Q: The target is a cnidarian replication protein A 14 kDa subunit-like protein, possibly a single domain of it, and the binder is an 84-residue minibinder.

Target: MEAKQYVNGAMLSSNIGRSVCAIGKVTSMNPNGMGFQIMLADGKIVKVQLEEQLDEPLEGYVQLIARVNRDTSLTAQNLVSFGSGEIDLEIFNKTLNTMTTYPEFFSNVPGVA

Starting design: SVRPEQREDLIETLVLTVALANQLAVGPAAQLRNFLRQVHVPIARAFLGSEEKARRLVDELEYKRKEEGWSNEELAREAQRVFN

Co-folded model of the target and the binder:
């Protein structure tokens, strides 16, 4: 399995055209089941496009592999729900920001670019 | 080596990521937990200079959090003690 970079919303514009791993909270569902909005770790709300209609409503926290579109919306390639589990997005965001702020300690960490 | 202005932020990140990983038990959380381990081990290694010592400390902090219920503050004090 090829590792993807974990991102928050601020990192999307530098990853246009790439596939990334995003974790967030679903904030709304499109009525046709072909998309939703997700709040990423830094609080940015991003549109997610699906290629297949969802059979069940999507709620709570999810992890997705997605391509970053030119408008920084996401096209989902794989999506997994954490079920009733909660993810502390503030801690996760701090983790991402620490790696960005102190890159000298993380340059050899597999799965992080 | 860790500079003095980096110390508090890195220790806080180490402790918070240990606490977050403890909340991630099963299923899709395994990938995220593995990622978090790839963050807290490098942080500990930056202080200790040894991958083996870093992994042992991270394992101990995770055990204290999971099995003994240590608070974030208790974990931070232990990390600070070991890093001194």
């Amino acid at each position: 399995m090829e590792a993807k970079q974990y991102v928050n919303g601020a990192m999307l514009s530098s990853n246009i055209g790439r596939s990334v791993c995003a974790i967030g909270k679903v904030t709304s569902m499109n009525p046709n089941g072909m998309g939703f909005q997700i709040m990423l770790a830094d609080g940015k709300i991003v549109k997610v496009q699906l290629e297949e209609q969802l059979d069940e409503p999507l709620e709570g926290y999810v992890q997705l592999i997605a391509r970053v579109n030119r408008d920084t919306s996401l096209t989902a390639q794989n999506l997994v729900s954490f079920g009733s589990g909660e993810i502390d997005l503030e801690i996760f965001n701090k983790t991402l920001n620490t790696m960005t702020t102190y890159p000298e300690f993380f340059s050899n960490v597999p799965g992080v670019a | 080596s860790v500079r003095p202005e980096q110390r508090e932020d890195l220790i806080e990140t180490l402790v918070l990521t240990v606490a977050l990983a403890n909340q991630l038990a099963v299923g899709p959380a395994a990938q995220l937990r593995n990622f978090l381990r790839q963050v807290h081990v490098p942080i500990a290694r930056a202080f200790l200079g040894s991958e083996e010592k870093a992994r042992r400390l991270v394992d101990e902090l995770e055990y204290k959090r999971k099995e003994e219920g240590w608070s974030n503050e208790e974990l931070a004090r232990e990390a600070q003690r070991v890093f001194n």

How does the binder sit?

A: All structures and outcomes here are computational predictions, and none comes from an assay. The binder's first helix lies along the target's helical stretch from Ile91 to Phe105. Its second helix sets Leu32, Phe35 and Val39 against a largely hydrophobic surface that includes the target's Tyr6, Phe92 and Met99. This design is the initial template, meaning the best so far, to which each mutant is compared.

Q: Binder Phe35 rests on the target's Tyr6, Phe92, Leu96 and Met99. What happens with leucine in place of Phe35?

A: The mutation is predicted to diminish binding. Leucine loses target Leu96, and binder Leu32 leaves target Ile87, although binder Gln31 gains a backbone hydrogen bond to target Tyr6. The smaller side chain probably fills this hydrophobic patch less completely.

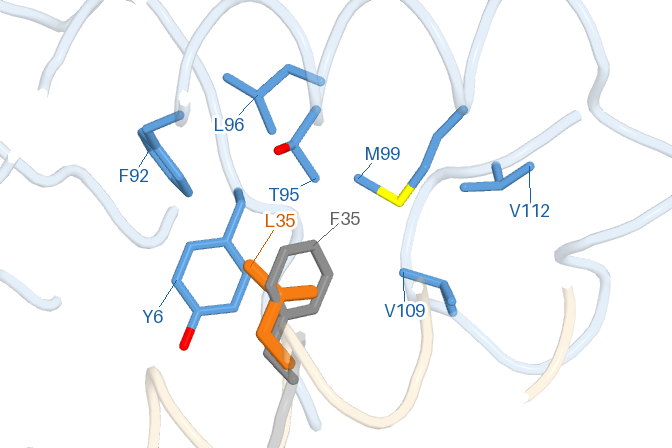
Leucine (orange) in place of Phe35 (gray), with target residues including Tyr6, Phe92, Leu96 and Met99 in blue. In every panel, a dashed line is a polar contact in that particular model; a bond that most other predictions lack is treated as absent in the text.

Q: And leucine in place of Thr17, which meets target Thr95 from the first helix?

A: Predicted binding is weaker. Leucine touches the same threonine, so the contacts leave the cause open. A small polar side chain may suit that neighbor better.

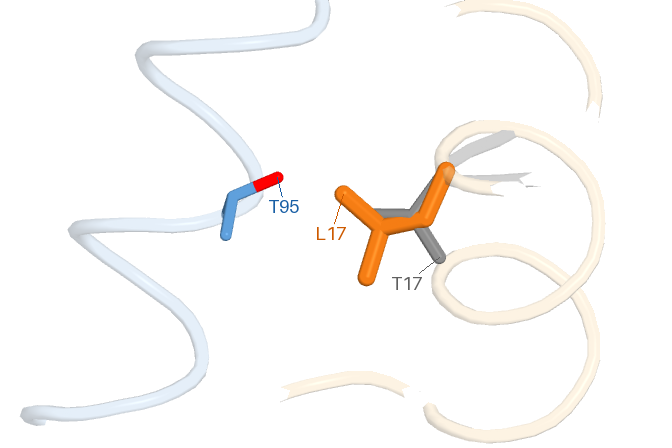
Leucine in place of Thr17, beside target Thr95.

Q: Gln38, in the binder's second helix, leans on target Pro110. How does tyrosine in place of Gln38 fare?

A: It is predicted to be neutral. Tyrosine reaches target Val109 as well as Pro110, but binder Val2 loses target Phe105 and binder Phe35 loses target Leu96. Extra contact with this loop seems to bring no net benefit.

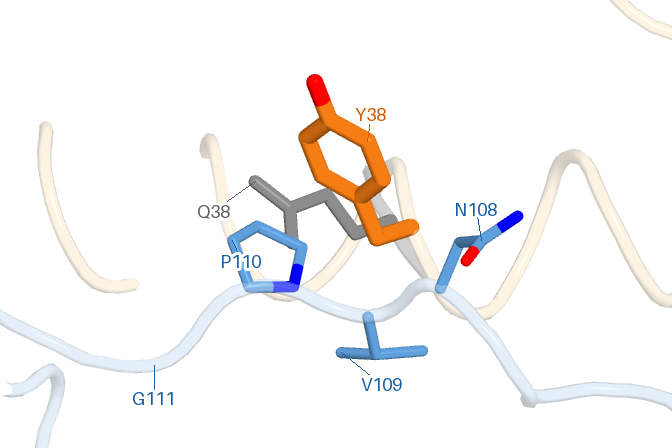
Tyrosine in place of Gln38, with target Asn108, Val109, Pro110 and Gly111.

Q: Leu10, in the binder's first helix, sits against the target's Tyr102 and Phe105. What about isoleucine in place of Leu10?

A: That brings a large predicted loss. Isoleucine still touches both rings, but binder Phe35 and Val39 lose target Leu96 and Met99, respectively. Branching next to the backbone may fit poorly here and shift how the helices sit.

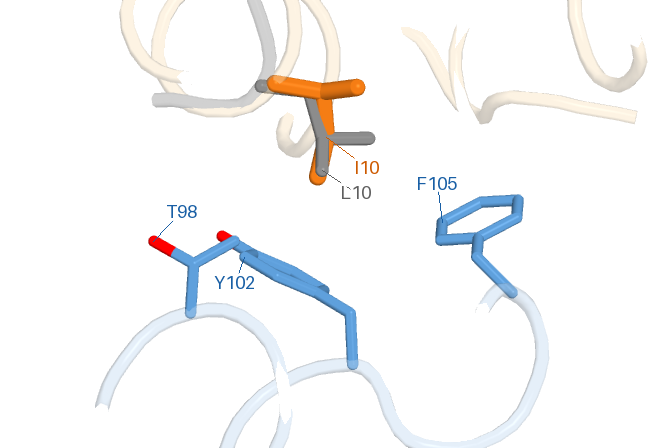
Isoleucine in place of Leu10, with target Thr98, Tyr102 and Phe105.

Q: Further along that helix, Leu20 covers the target's Ile91 and Phe92. What does lysine in place of Leu20 do?

A: It is predicted to be deleterious. Lysine hydrogen-bonds to the backbone of target Glu86 and lies against Asp88 and Ile91, but gives up Phe92. The polar contact apparently cannot repay the lost hydrophobic packing.

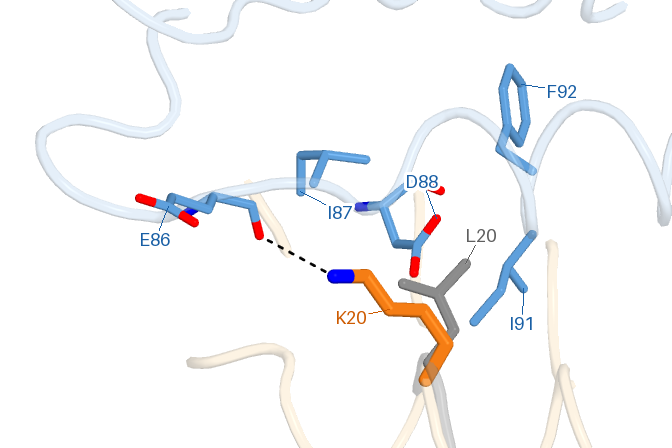
Lysine in place of Leu20, with target Glu86, Asp88, Ile91 and Phe92.

Q: Binder Thr13 touches and hydrogen-bonds to target Thr98. How about glutamate in place of Thr13?

A: Binding is predicted to weaken. Glutamate forms a salt bridge with target Lys94 and hydrogen bonds to Thr95 and Thr98. However, binder Asp9 loses its own bridge to Lys94, and binder Phe35 loses target Leu96. The new charge may simply compete for an occupied partner while being costly to bury.

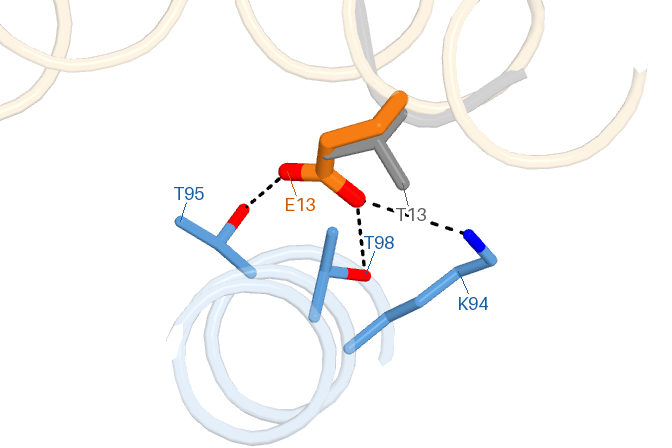
Glutamate in place of Thr13, with target Lys94, Thr95 and Thr98.

Q: Returning to the binder residue beside target Pro110, what about glycine in place of Gln38?

A: This is predicted to boost binding, and the mutant becomes the template. Glycine only grazes the target's Phe106, Val109 and Pro110, so contacts do not explain the result. Dropping the side chain might let the target's loop settle more comfortably, although tyrosine's neutrality argues against simple crowding.

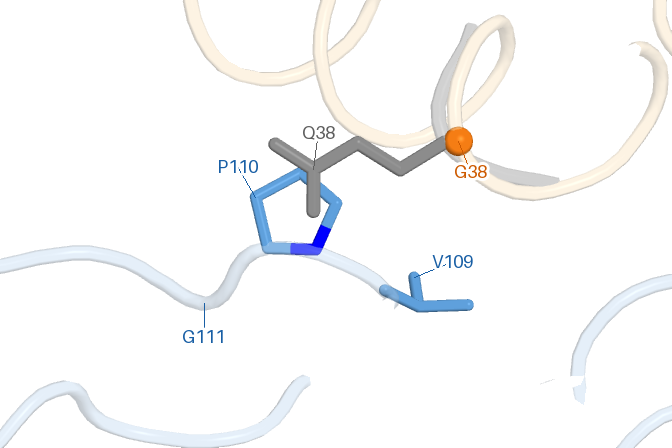
Glycine in place of Gln38, with target Val109, Pro110 and Gly111.

Q: Binder Arg3, in the N-terminal loop, bridges to target Glu104 in the starting design but only brushes it now. What follows from aspartate in place of Arg3?

A: The mutation is predicted to be damaging. Aspartate makes no lasting target contact. Binder Leu32 picks up target Phe82, while binder Phe35 loses target Leu96. Repulsion between the new negative charge and Glu104 is a plausible cause.

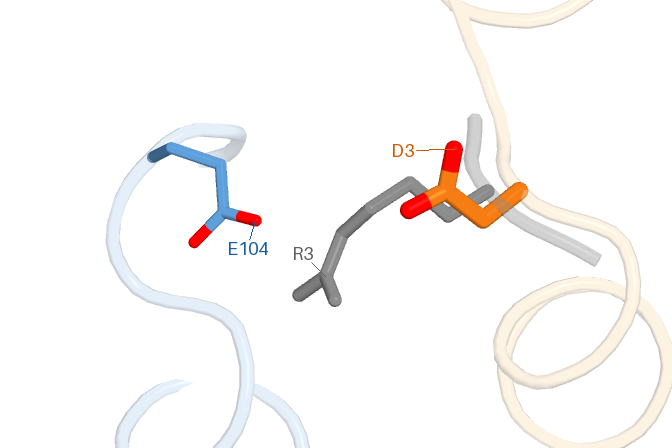
Aspartate in place of Arg3, near target Glu104.

Q: Early in the binder's second helix, Gln31 hydrogen-bonds to target Gln63 and touches target Val112. What about proline in place of Gln31?

A: It is predicted to be advantageous, so the template now carries Pro31 with Gly38. Proline keeps Val112 but loses the hydrogen bond, and binder Leu32, Phe35 and Val39 lose target Tyr6, Leu96 and Met99, respectively. Those losses cannot account for a gain. Proline often suits a helix's first turn and may stiffen this segment usefully.

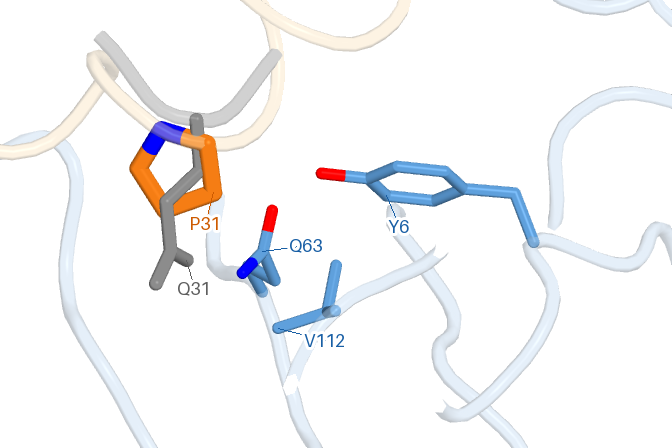
Proline in place of Gln31, with target Tyr6, Gln63 and Val112.

Q: Leu24, in the loop between those binder helices, makes only glancing contact with target Ile87. And isoleucine in place of Leu24?

A: The result is a predicted loss. Isoleucine meets Ile87 just as faintly, so the interface offers no explanation. Its branching may suit the binder's loop less well.

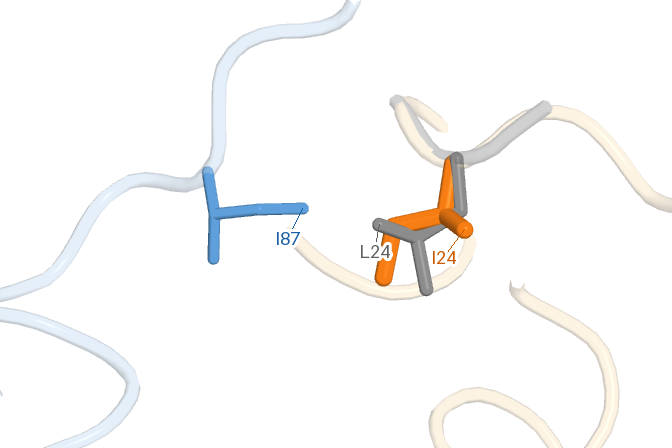
Isoleucine in place of Leu24, near target Ile87.

Q: What about arginine in place of Leu10, the binder residue against target Tyr102 and Phe105?

A: Predicted binding is far weaker. The complex has no reliably modelled arrangement, so no new contacts can be described. A long, charged side chain probably disrupts the hydrophobic fit against those rings.

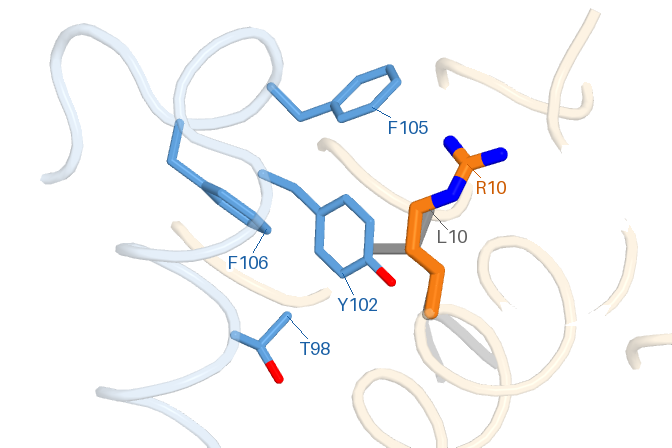
Arginine in place of Leu10, with target Thr98, Tyr102, Phe105 and Phe106.

Q: His40, in the binder's second helix, has no consistent contact with the target. What comes of methionine in place of His40?

A: It is predicted to be beneficial, and Met40 joins Pro31 and Gly38 in the template. Methionine also stays clear of the target. Elsewhere, binder Thr17 trades packing for a hydrogen bond with target Thr95, and binder Leu32 and Phe35 regain target Tyr6 and Leu96. The effect looks indirect, perhaps through better packing within the binder.

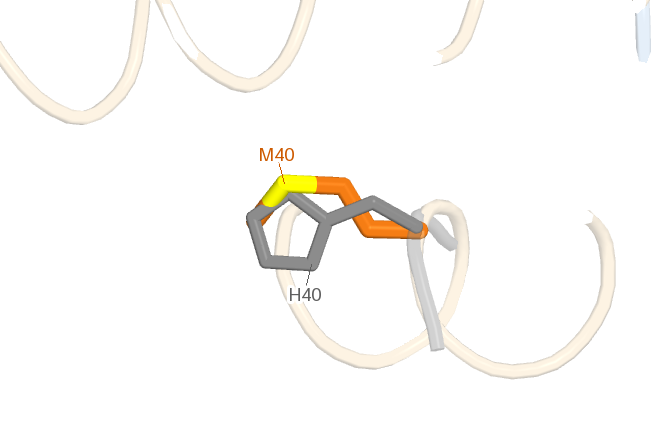
Methionine in place of His40, with no target residue near enough to show.

Q: Leu16, in the binder's first helix, lies on target Ile91. How does phenylalanine in place of Leu16 compare?

A: It is predicted to be tolerated, with no clear gain. The ring touches target Lys94 as well as Ile91, while binder Val2 loses target Phe105 and binder Leu32 loses target Ile87. Either hydrophobic side chain seems adequate.

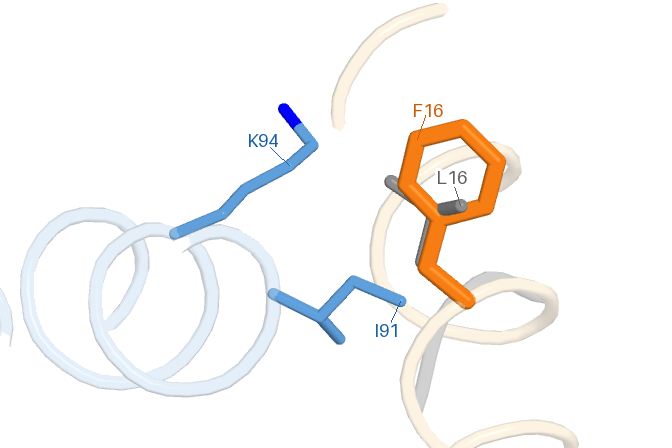
Phenylalanine in place of Leu16, with target Ile91 and Lys94.

Q: Ala29, in the binder's connecting loop, touches target Phe82. What about valine in place of Ala29?

A: Predicted binding is about the same. Valine keeps no stable target contact, and binder Leu32 loses target Ile87. The alanine's contact probably contributes little.

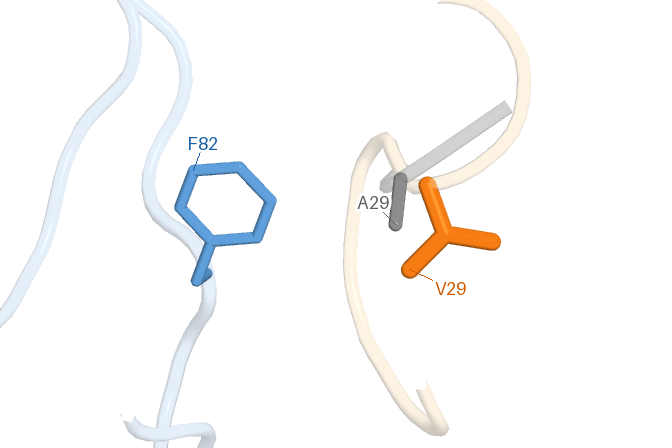
Valine in place of Ala29, near target Phe82.

Q: Binder Glu12 starts out in a salt bridge with target Lys94 but hardly reaches it in this template. And valine in place of Glu12?

A: This mutation is predicted to be neutral. Valine does not engage the target. Binder Asp9 still pairs with Lys94, which likely makes the glutamate dispensable.

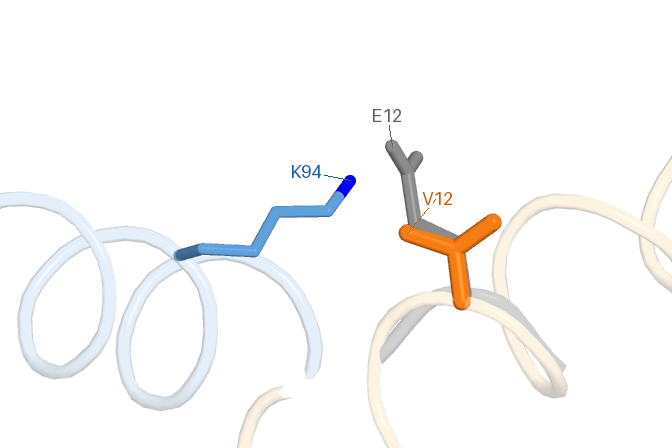
Valine in place of Glu12, near target Lys94.

Q: What does phenylalanine in place of Leu10 do against the target's Tyr102 and Phe105?

A: Predicted binding is essentially unchanged. Phenylalanine keeps both rings and adds target Thr98. Meanwhile, binder Val2 and Gln6 lose target Phe105, and Gln6 loses its hydrogen bond to target Glu104. The added packing may be offset by displacing these neighbors.

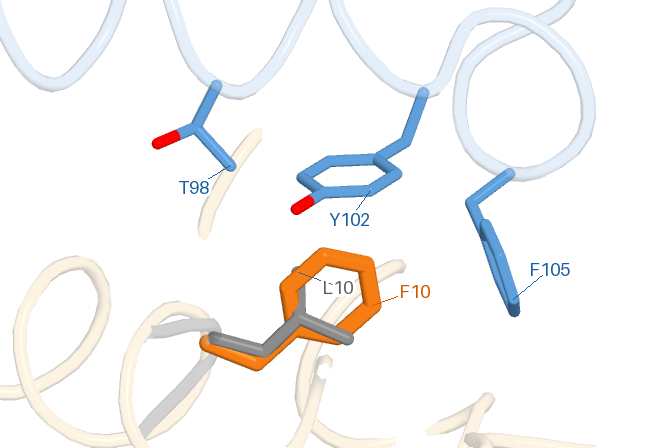
Phenylalanine in place of Leu10, with target Thr98, Tyr102 and Phe105.

Q: And tyrosine in place of Leu10, facing the same target rings?

A: It is predicted to diminish binding. Like phenylalanine, tyrosine touches target Thr98, Tyr102 and Phe105, and binder Val2 and Gln6 lose Phe105. The contacts do not explain the difference, but the hydroxyl may be unwelcome in a hydrophobic site.

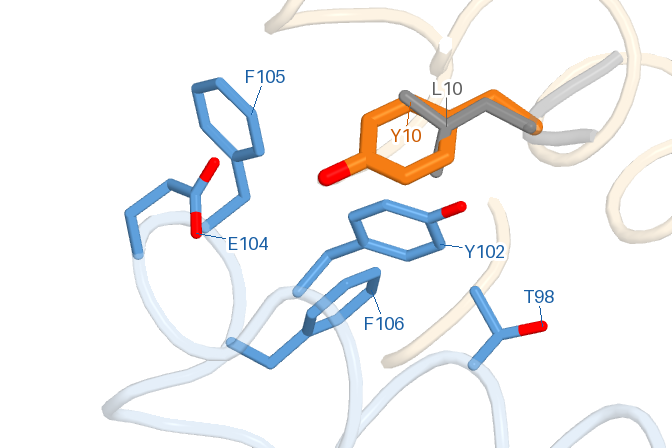
Tyrosine in place of Leu10, with target Thr98, Tyr102, Glu104, Phe105 and Phe106.

Q: Which design is best overall?

A: It is the template with Pro31, Gly38 and Met40. Its interface is modelled with confidence, and its predicted binding is far stronger than the starting design's.

Final design: SVRPEQREDLIETLVLTVALANQLAVGPAAPLRNFLRGVMVPIARAFLGSEEKARRLVDELEYKRKEEGWSNEELAREAQRVFN

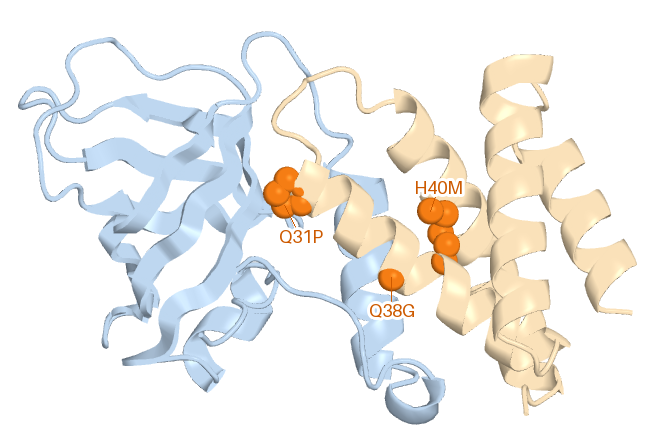
The whole final complex, with the target in pale blue, the binder in pale orange and the side chains that differ from the start as orange spheres.

Q: What does this target want from a binder?

A: The predictions favor a hydrophobic interface with well-matched shapes. Binder position 10 is the most sensitive of those examined: against target Tyr102 and Phe105 it takes leucine or phenylalanine, but not isoleucine, arginine or tyrosine. Binder Phe35 is preferred to leucine over target Tyr6, Phe92, Leu96 and Met99, and binder Leu20 to lysine over target Ile91 and Phe92. Binder position 16 accepts leucine or phenylalanine. Binder Leu32, Val39, Pro42 and Ile43 extend the hydrophobic face, though they are not varied here.

Among polar contacts, the predictions favor keeping the small binder residues Thr13 and Thr17 opposite target Thr98 and Thr95, and leaving target Lys94 to binder Asp9. Around the main interface they favor the binder's Pro31, Gly38, Met40 and Leu24, probably for effects on conformation, while positions 12 and 29 tolerate valine. They disfavor a negative charge near target Glu104, and new polar contacts that displace existing packing or salt bridges.